# Antibody design against a charged strand of an ArsR regulator

The site on this ArsR family transcriptional regulator from Pseudomonadota posed a problem of mixed chemistry. Long, basic side chains alternated with uncharged ones along a strand and the loop after it, with an acidic loop and a helical surface nearby. An antibody Fv had to cover the nonpolar parts without leaving polar groups unpaired. Everything said here about binding, structures and outcomes alike, comes from computed predictions and was not measured.

Target sequence: MQTEPQLQEVLHALANRHRLMIIRWLADPKAHFPIQRDGDLTEDGVCVSFITDKTGLSQPTVTTHMQVLAKAGLVIPTRIKNWVYYRLNDAVAEQFLGELGALLRRS

Starting Fv: VH: QVQLQETGGGLVQPGGSMKISCVTSGFTLSKYWMSWVRQSPGKGLEWVAEILNKRHKLTTYYAPSVKGRFTVSRDDSQNMVYLQMNNLRAEDTGIYYCAQSSTAIPAMQYWGQGTTVTVSS VL: DIVLTQTPLTLPVSPGQRATISCRASQSLVNEVFNTLNWYQQKPGQPPKLLVHAASKLASGVPARFSGSGSGTDFTLTIHPVEPEDFATYYCQQDDDYPYTFGGGTKLEIK

Predicted structure:
Amino acid sequence: MQTEPQLQEVLHALANRHRLMIIRWLADPKAHFPIQRDGDLTEDGVCVSFITDKTGLSQPTVTTHMQVLAKAGLVIPTRIKNWVYYRLNDAVAEQFLGELGALLRRS
Amino acid sequence: QVQLQETGGGLVQPGGSMKISCVTSGFTLSKYWMSWVRQSPGKGLEWVAEILNKRHKLTTYYAPSVKGRFTVSRDDSQNMVYLQMNNLRAEDTGIYYCAQSSTAIPAMQYWGQGTTVTVSS
Amino acid sequence: DIVLTQTPLTLPVSPGQRATISCRASQSLVNEVFNTLNWYQQKPGQPPKLLVHAASKLASGVPARFSGSGSGTDFTLTIHPVEPEDFATYYCQQDDDYPYTFGGGTKLEIK
Repeated sequence: MQTEPQLQEVLHALANRHRLMIIRWLADPKAHFPIQRDGDLTEDGVCVSFITDKTGLSQPTVTTHMQVLAKAGLVIPTRIKNWVYYRLNDAVAEQFLGELGALLRRS
Repeated sequence: QVQLQETGGGLVQPGGSMKISCVTSGFTLSKYWMSWVRQSPGKGLEWVAEILNKRHKLTTYYAPSVKGRFTVSRDDSQNMVYLQMNNLRAEDTGIYYCAQSSTAIPAMQYWGQGTTVTVSS
Repeated sequence: DIVLTQTPLTLPVSPGQRATISCRASQSLVNEVFNTLNWYQQKPGQPPKLLVHAASKLASGVPARFSGSGSGTDFTLTIHPVEPEDFATYYCQQDDDYPYTFGGGTKLEIK
């Protein structure tokens, strides 16, 4: 089952309270973050410094979380000069919801 | 086909000014970032300046060796990138390349053939 | 400024052999999920040509005999097998932090 390993990777990536909160914020970044000087919140994503500030964690800890989310394909990193931005990968999110729904449905 | 061509180089005296240009074709310039890189036998390759596109606020960056003396600009409607060089010094002598980069490939993917700037009395 | 130190300065090899070129950075080039080290090839009278970006990603049209590896401060460009057209100068370059900087170059020479 080629989809089972990918589903497991996404589930693992979401199995952390901080990563769940980060995903919630990235699903609606304009509701959670101020306007950025560089990078558009929607088209480029949220810069790692804003994510760090909102979690209250150290930046190395946030970077580790973002690496887990990116490896699972849940976030798309974009680099503009020295700054890294993350946005939700809508295609992976939709695929995950479909696969999880198929697994759990009785019909 | 991506093409970049630098023009406007030549001989200039110390303290003088010169403006060099990069003519672009084969791509939509407004979607890309553009850099100037120079090369000399004594100093090798040296990144000089960069200008981002309008989507990224046309932000400019400069090497410390040229900041305050050089100005990078662009005219996307004419497919042109410019480098205005003021108060030129002997160490500014070299071959000047323009190069294209983007968020997809931040490295300098395509380069022009270069134009030679010689600063000498 | 981030200093990039390339070794060796000159690398004599025979066609068909393996060439290994090293680049060491004065600080880590890891930026979040990105390795910010690039490799260029330059032949006399020509501009540099991008070979590898993000430490290990081959640029379009670059033959598979080129490969980049490394992370942090230590990076390697490998050419195997070396072909006659590969004799040139190779530069590493970082795009992690302002100002962007290049290594001093490694000249690949026929043995």

Numbering runs sequentially along each chain, not by an antibody scheme. Antibody residues are marked heavy-chain or light-chain, and unmarked residues belong to the target. Each variant was compared with the working design, the best found up to that point.

## The starting contacts, from Pro77 to Asn82

The first variant, light-chain Asp96Ser and Tyr100Trp in CDR-L3, ranked level with the starting design, which remained the working design. Light-chain position 96 only grazed Asn82 with either side chain. The tryptophan lay against Lys81 as the tyrosine had, but without its hydrogen bond, and light-chain Phe34 lost contact with Thr78. Neither loss carried an evident net cost.

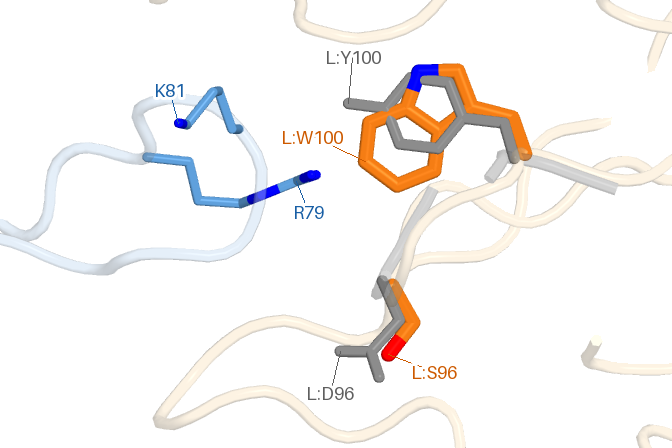
Light-chain Tyr100Trp and Asp96Ser near Arg79 and Lys81, with old side chains in gray, new ones in orange and target residues in blue. Only one of the repeated predictions is pictured each time, with dashes for its possible hydrogen bonds; the text follows the consensus of the predictions, so the two can differ.

Heavy-chain Leu52Phe with light-chain Glu32Val and Asp96Asn ranked worse, and no reliable complex was predicted. The heavy-chain leucine had rested on Lys81. The light-chain glutamate, in CDR-L1, had fitted against Val48, Thr63, Val84 and Tyr86 while hydrogen bonding to the threonine and tyrosine. Valine cannot make those side-chain bonds, a plausible cause among three simultaneous changes.

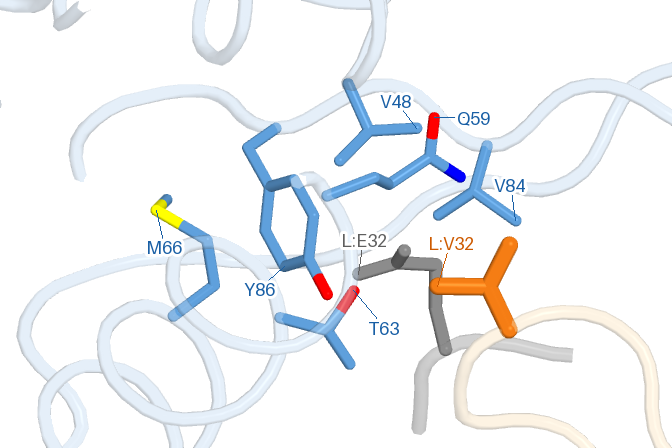
Light-chain Glu32Val with Val48, Thr63, Val84 and Tyr86.

Heavy-chain Trp33Phe and Thr103Ser also came out behind in the prediction, with an uncertain placement on the target. The tryptophan in CDR-H1 had covered Ile80, and the threonine in CDR-H3 had sat against Thr78. Both replacements were smaller, so less nonpolar surface may have been available to the strand.

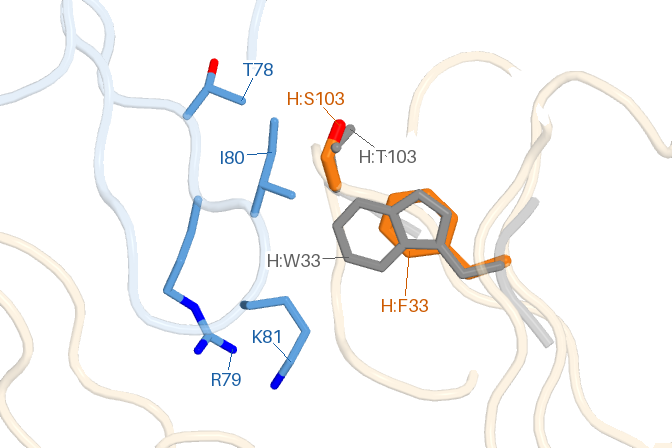
Heavy-chain Thr103Ser and Trp33Phe beside Thr78, Arg79, Ile80 and Lys81.

Light-chain Asp96Leu and Tyr100Asp left the ranking essentially unchanged and were not kept. The leucine only brushed Arg79 and Asn82. The aspartate gave up the tyrosine's packing and hydrogen bond with Lys81 and formed no salt bridge in return, perhaps because it was too short.

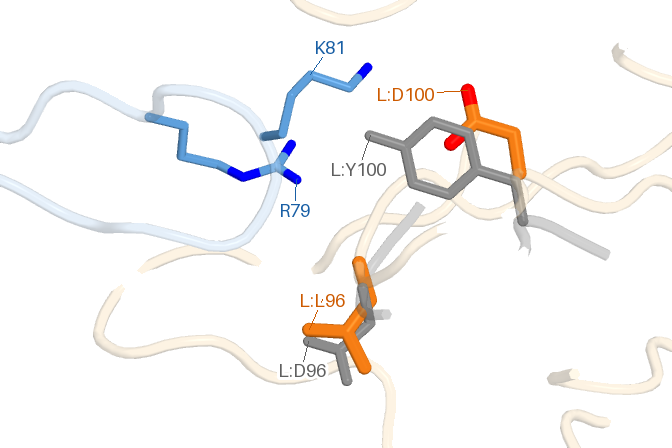
Light-chain Tyr100Asp and Asp96Leu near Arg79 and Lys81.

Light-chain Phe34Gln and Thr36Asp, both in CDR-L1, brought a large predicted loss. The phenyl ring had spanned Pro77, Thr78, Arg79 and Val84, and the threonine had leaned on Arg79. The variant had no dependable pose to inspect, but a flexible amide probably made a poor cover for that patch, and an added acid near the arginine did not rescue it.

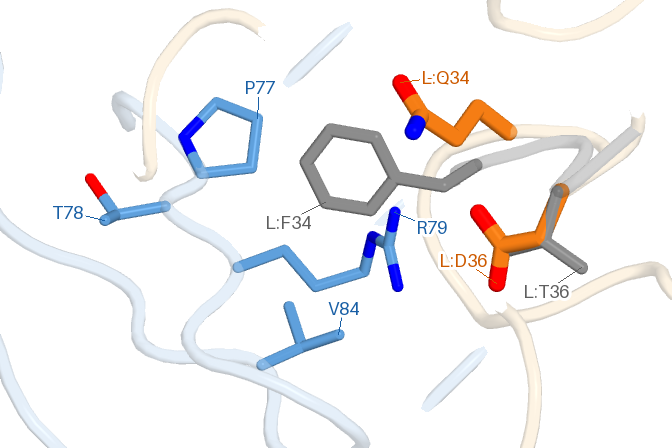
Light-chain Phe34Gln and Thr36Asp, laid onto the earlier design's pose, with Pro77, Thr78, Arg79 and Val84.

Heavy-chain Thr103Gln with light-chain Phe34Trp scored far below the working design. Both mutations enlarged residues that had touched Thr78. Tryptophan preserved aromatic character but may have been too bulky for the space over the strand. With the complex poorly defined, the two effects could not be separated.

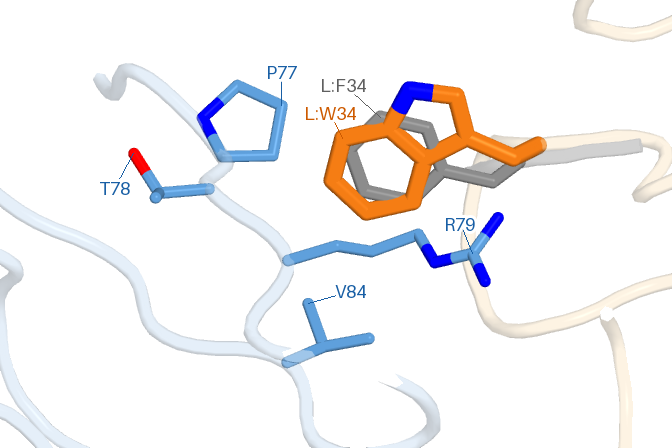
Light-chain Phe34Trp with Pro77, Thr78, Arg79 and Val84.

Light-chain Thr36Ala and Asp96Thr were disfavored by the calculation, which again settled on no trustworthy arrangement. Alanine cut back a side chain that had supported Arg79. Since light-chain position 96 had hardly met the target and had changed in variants that ranked level, the lost threonine seemed the likelier cause.

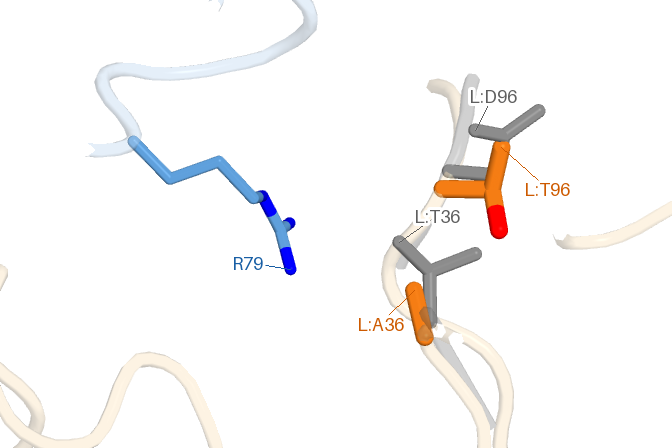
Light-chain Asp96Thr and Thr36Ala near Arg79.

## The strand backbone and the loops around it

Heavy-chain Pro106Gln with light-chain Asp96Leu ranked better and became the working design. The proline in CDR-H3 had simply rested against Arg79. Glutamine kept that contact and added hydrogen bonds to the backbone of Arg79 and Lys81, something proline's side chain cannot do. Heavy-chain Thr103 drew away from Thr78, and light-chain Tyr100 stopped packing against Lys81. The leucine remained peripheral, so the new backbone bonds were the more probable source of the gain, although neither mutation was tested alone.

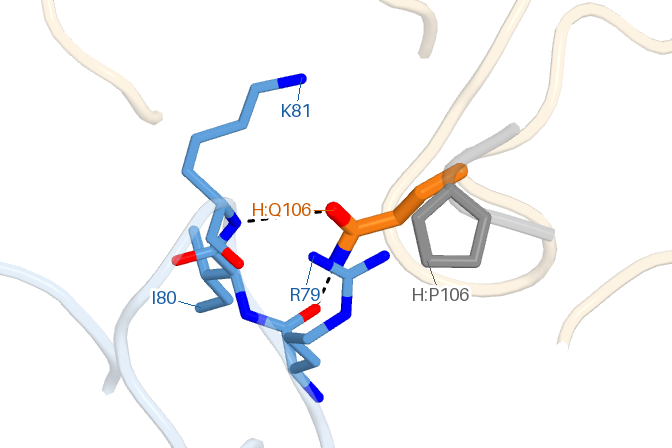
Heavy-chain Pro106Gln with Arg79, Ile80 and Lys81.

On that background, light-chain Glu32Asp and Phe34Met came out far behind, without a credible docked structure. Aspartate retained the charge but may have fallen short of Thr63 and Tyr86. Methionine was still nonpolar but offered no flat face to Pro77 and Val84. Chemical similarity was not enough for at least one of the pair.

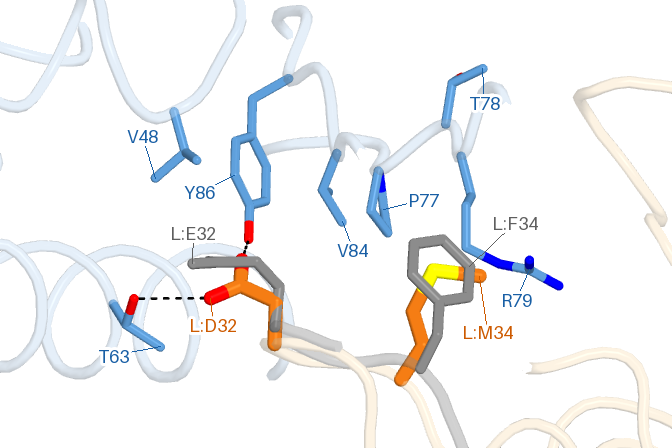
Light-chain Glu32Asp and Phe34Met with Val48, Thr63, Pro77, Arg79, Val84 and Tyr86.

Another large predicted loss followed from light-chain Asn31Gly and Thr36Ser. The asparagine had hydrogen bonded to the backbone of Asn82, and the threonine had touched Arg79. No reliable pose remained. Removing one side chain and trimming the other could have reduced contact and also loosened CDR-L1.

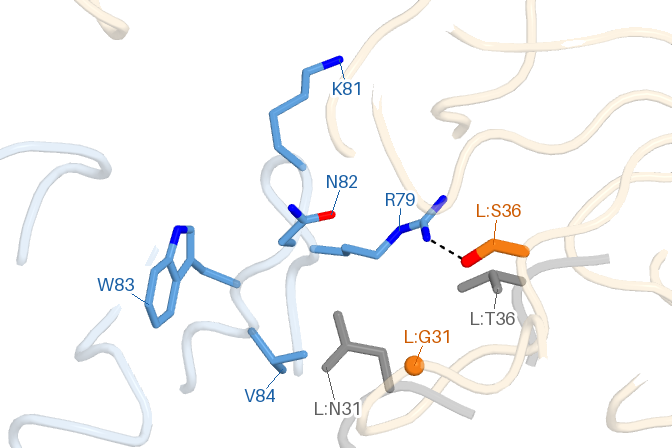
Light-chain Asn31Gly and Thr36Ser near Arg79, Lys81, Asn82 and Val84.

Light-chain Phe34Leu, Asp95Glu and Tyr98Trp together ranked far worse, and their contacts could not be determined. Besides losing the ring over the strand, this variant lengthened the CDR-L3 aspartate that had held Arg79 through a salt bridge and a hydrogen bond from its own backbone. The tyrosine had only skimmed Lys81, so the first two mutations were the more obvious suspects.

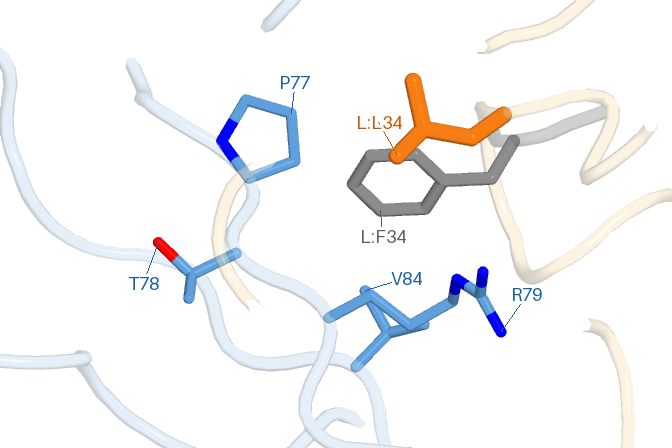
Light-chain Phe34Leu, laid onto the earlier design's pose, with Pro77, Thr78, Arg79 and Val84.

The calculation strongly disfavored heavy-chain Leu52Ile and Arg55Val combined with light-chain Phe34Ile, leaving the binding mode unresolved. In CDR-H2, the leucine had contacted Lys81, while the arginine had formed salt bridges with Glu43 and Asp44 that valine could not replace. A branched aliphatic group also took the place of the light-chain ring. Either loss might have accounted for the result.

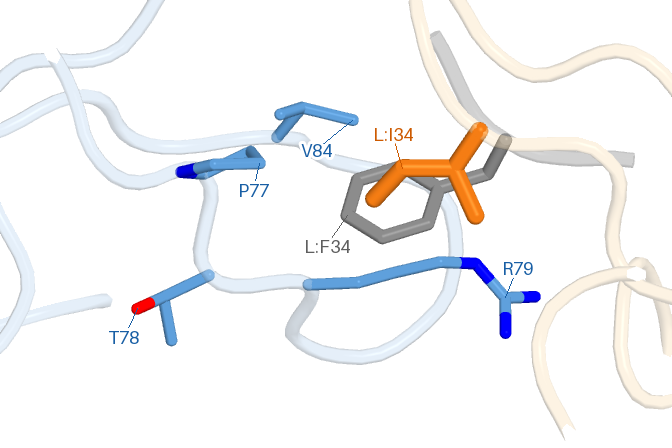
Light-chain Phe34Ile with Pro77, Thr78, Arg79 and Val84.

## The surroundings of Thr78 and Lys81

Heavy-chain Thr103Gln with light-chain Tyr98Asp gave a predicted gain, and both were carried forward. The threonine had by then been making only glancing contact with Arg79 and Ile80. The longer glutamine lay against Ile80 and hydrogen bonded to Asp44, Thr78 and the Arg79 backbone, linking the acidic loop to the strand. The aspartate had no persistent partner. Nearby, heavy-chain Gln106 added a bond to Arg79, heavy-chain Tyr61 settled against Lys81, and light-chain Tyr100 traded its Lys81 hydrogen bond for packing. The contacts pointed to the new glutamine, and suggested that its earlier pairing with light-chain Phe34Trp had suffered from the tryptophan.

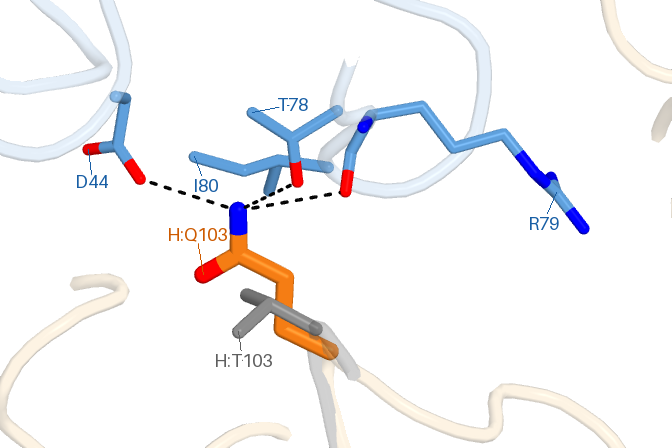
Heavy-chain Thr103Gln with Asp44, Thr78, Arg79 and Ile80.

Heavy-chain Leu52Phe and Gln106Asp scored below this new working design. The phenylalanine reached Ile80 as well as Lys81, while heavy-chain Trp33 lost contact with the lysine and light-chain Tyr100 regained its hydrogen bond there. The aspartate formed a salt bridge with Arg79 but dropped the glutamine's bonds to the target backbone. Those bonds may have been worth more than the charge pair, though the phenylalanine had now appeared in two losing variants.

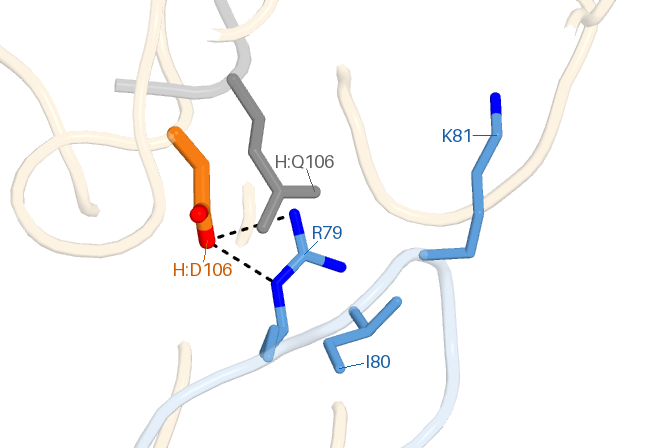
Heavy-chain Gln106Asp with Arg79, Ile80 and Lys81.

Heavy-chain His56Asn with light-chain Asn31Leu and Tyr100Glu came out ahead in the prediction and became the working design. The leucine exchanged a hydrogen bond to the Asn82 backbone for packing against Arg79, Asn82 and Val84. The glutamate replaced ring contact with a salt bridge to Lys81, and light-chain Asp98 now paired with that lysine too. Glutamate's extra reach may explain why it engaged where aspartate had not, although the backgrounds differed. The heavy-chain asparagine kept little of the histidine's contact with Ile80, heavy-chain Trp33 and Leu52 no longer pressed on Lys81, and heavy-chain Gln106 lost its added bond to Arg79. The new packing and charge pairs apparently outweighed these losses.

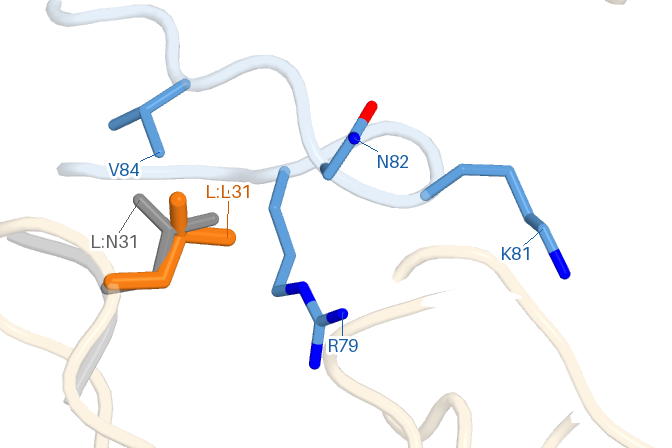
Light-chain Asn31Leu with Arg79, Lys81, Asn82 and Val84.

Heavy-chain Gln103Thr and light-chain Asp98Tyr, which restored two starting residues, ranked far worse. Threonine still touched Ile80 but made no hydrogen bonds to Asp44 or Thr78. Tyrosine packed against Lys81 and hydrogen bonded to it in place of the salt bridge. Heavy-chain Trp33 and Leu52 returned to the lysine as heavy-chain Tyr61 left it, and light-chain Phe34 slipped off Thr78. The reversal supported the value of the glutamine and aspartate as a pair, without dividing the credit.

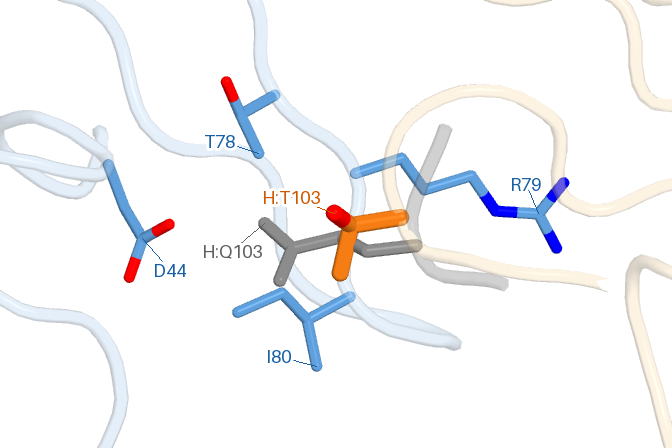
Heavy-chain Gln103Thr with Asp44, Thr78, Arg79 and Ile80.

Light-chain Phe34Leu and Leu96Thr produced a predicted loss and were not adopted. Light-chain position 96 stayed marginal, while the leucine at 34 kept Pro77 and Arg79 but no longer covered Thr78 or Val84. Light-chain Glu32 also lost its hold on Thr63, and heavy-chain Gln103 shifted its hydrogen bond from Thr78 to the Arg79 backbone. The ring may therefore have helped position its neighbors as well as covering the strand.

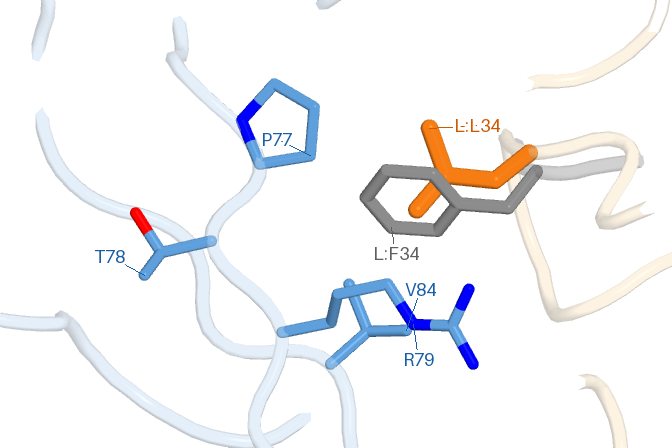
Light-chain Phe34Leu with Pro77, Thr78, Arg79 and Val84.

## The whole interface

The best design carried heavy-chain His56Asn, Thr103Gln and Pro106Gln, with light-chain Asn31Leu, Asp96Leu, Tyr98Asp and Tyr100Glu. It ranked far better than the start, and its interface was predicted with confidence.

Final Fv: VH: QVQLQETGGGLVQPGGSMKISCVTSGFTLSKYWMSWVRQSPGKGLEWVAEILNKRNKLTTYYAPSVKGRFTVSRDDSQNMVYLQMNNLRAEDTGIYYCAQSSQAIQAMQYWGQGTTVTVSS VL: DIVLTQTPLTLPVSPGQRATISCRASQSLVLEVFNTLNWYQQKPGQPPKLLVHAASKLASGVPARFSGSGSGTDFTLTIHPVEPEDFATYYCQQDLDDPETFGGGTKLEIK

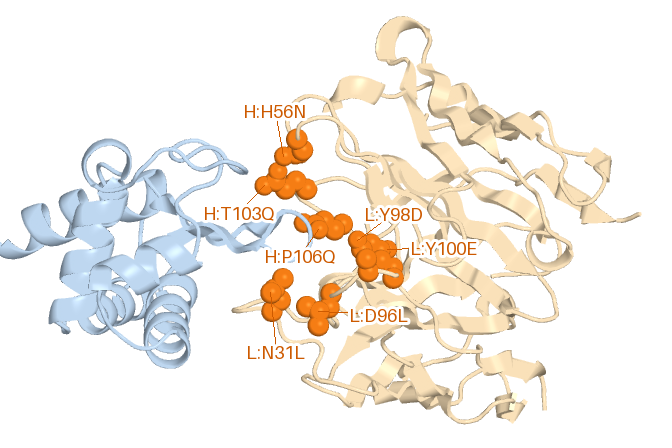
The final complex, with the target in pale blue, the antibody in pale orange and side chains that differ from the start as orange spheres.

The predictions favored a binder that met both the backbone and the side chains from Pro77 to Val84. Long, neutral amides suited heavy-chain 103 and 106, where glutamines bonded to Asp44, Thr78 and the backbone of Arg79 and Lys81. The nonpolar surface was best served by phenylalanine at light-chain 34, flanked by light-chain Leu31 and Val33, with heavy-chain Trp33 over Ile80.

The favored charges were those that reached a partner: light-chain Asp95 for Arg79, and heavy-chain Glu50 with light-chain Asp98 and Glu100 for Lys81. Heavy-chain Arg55 and Lys57 met the acidic loop at Glu43, Asp44 and Asp38, while light-chain Glu32 bonded to Thr63 and Tyr86. Light-chain 96 appeared the most permissive position.

The calculations argued against replacing light-chain Phe34, shortening light-chain Glu32 or Thr36, and trading the heavy-chain glutamines' hydrogen bonds for shorter side chains, even a charged one. Every variant that did so fell behind, though each carried more than one mutation, so these cautions remain inferences.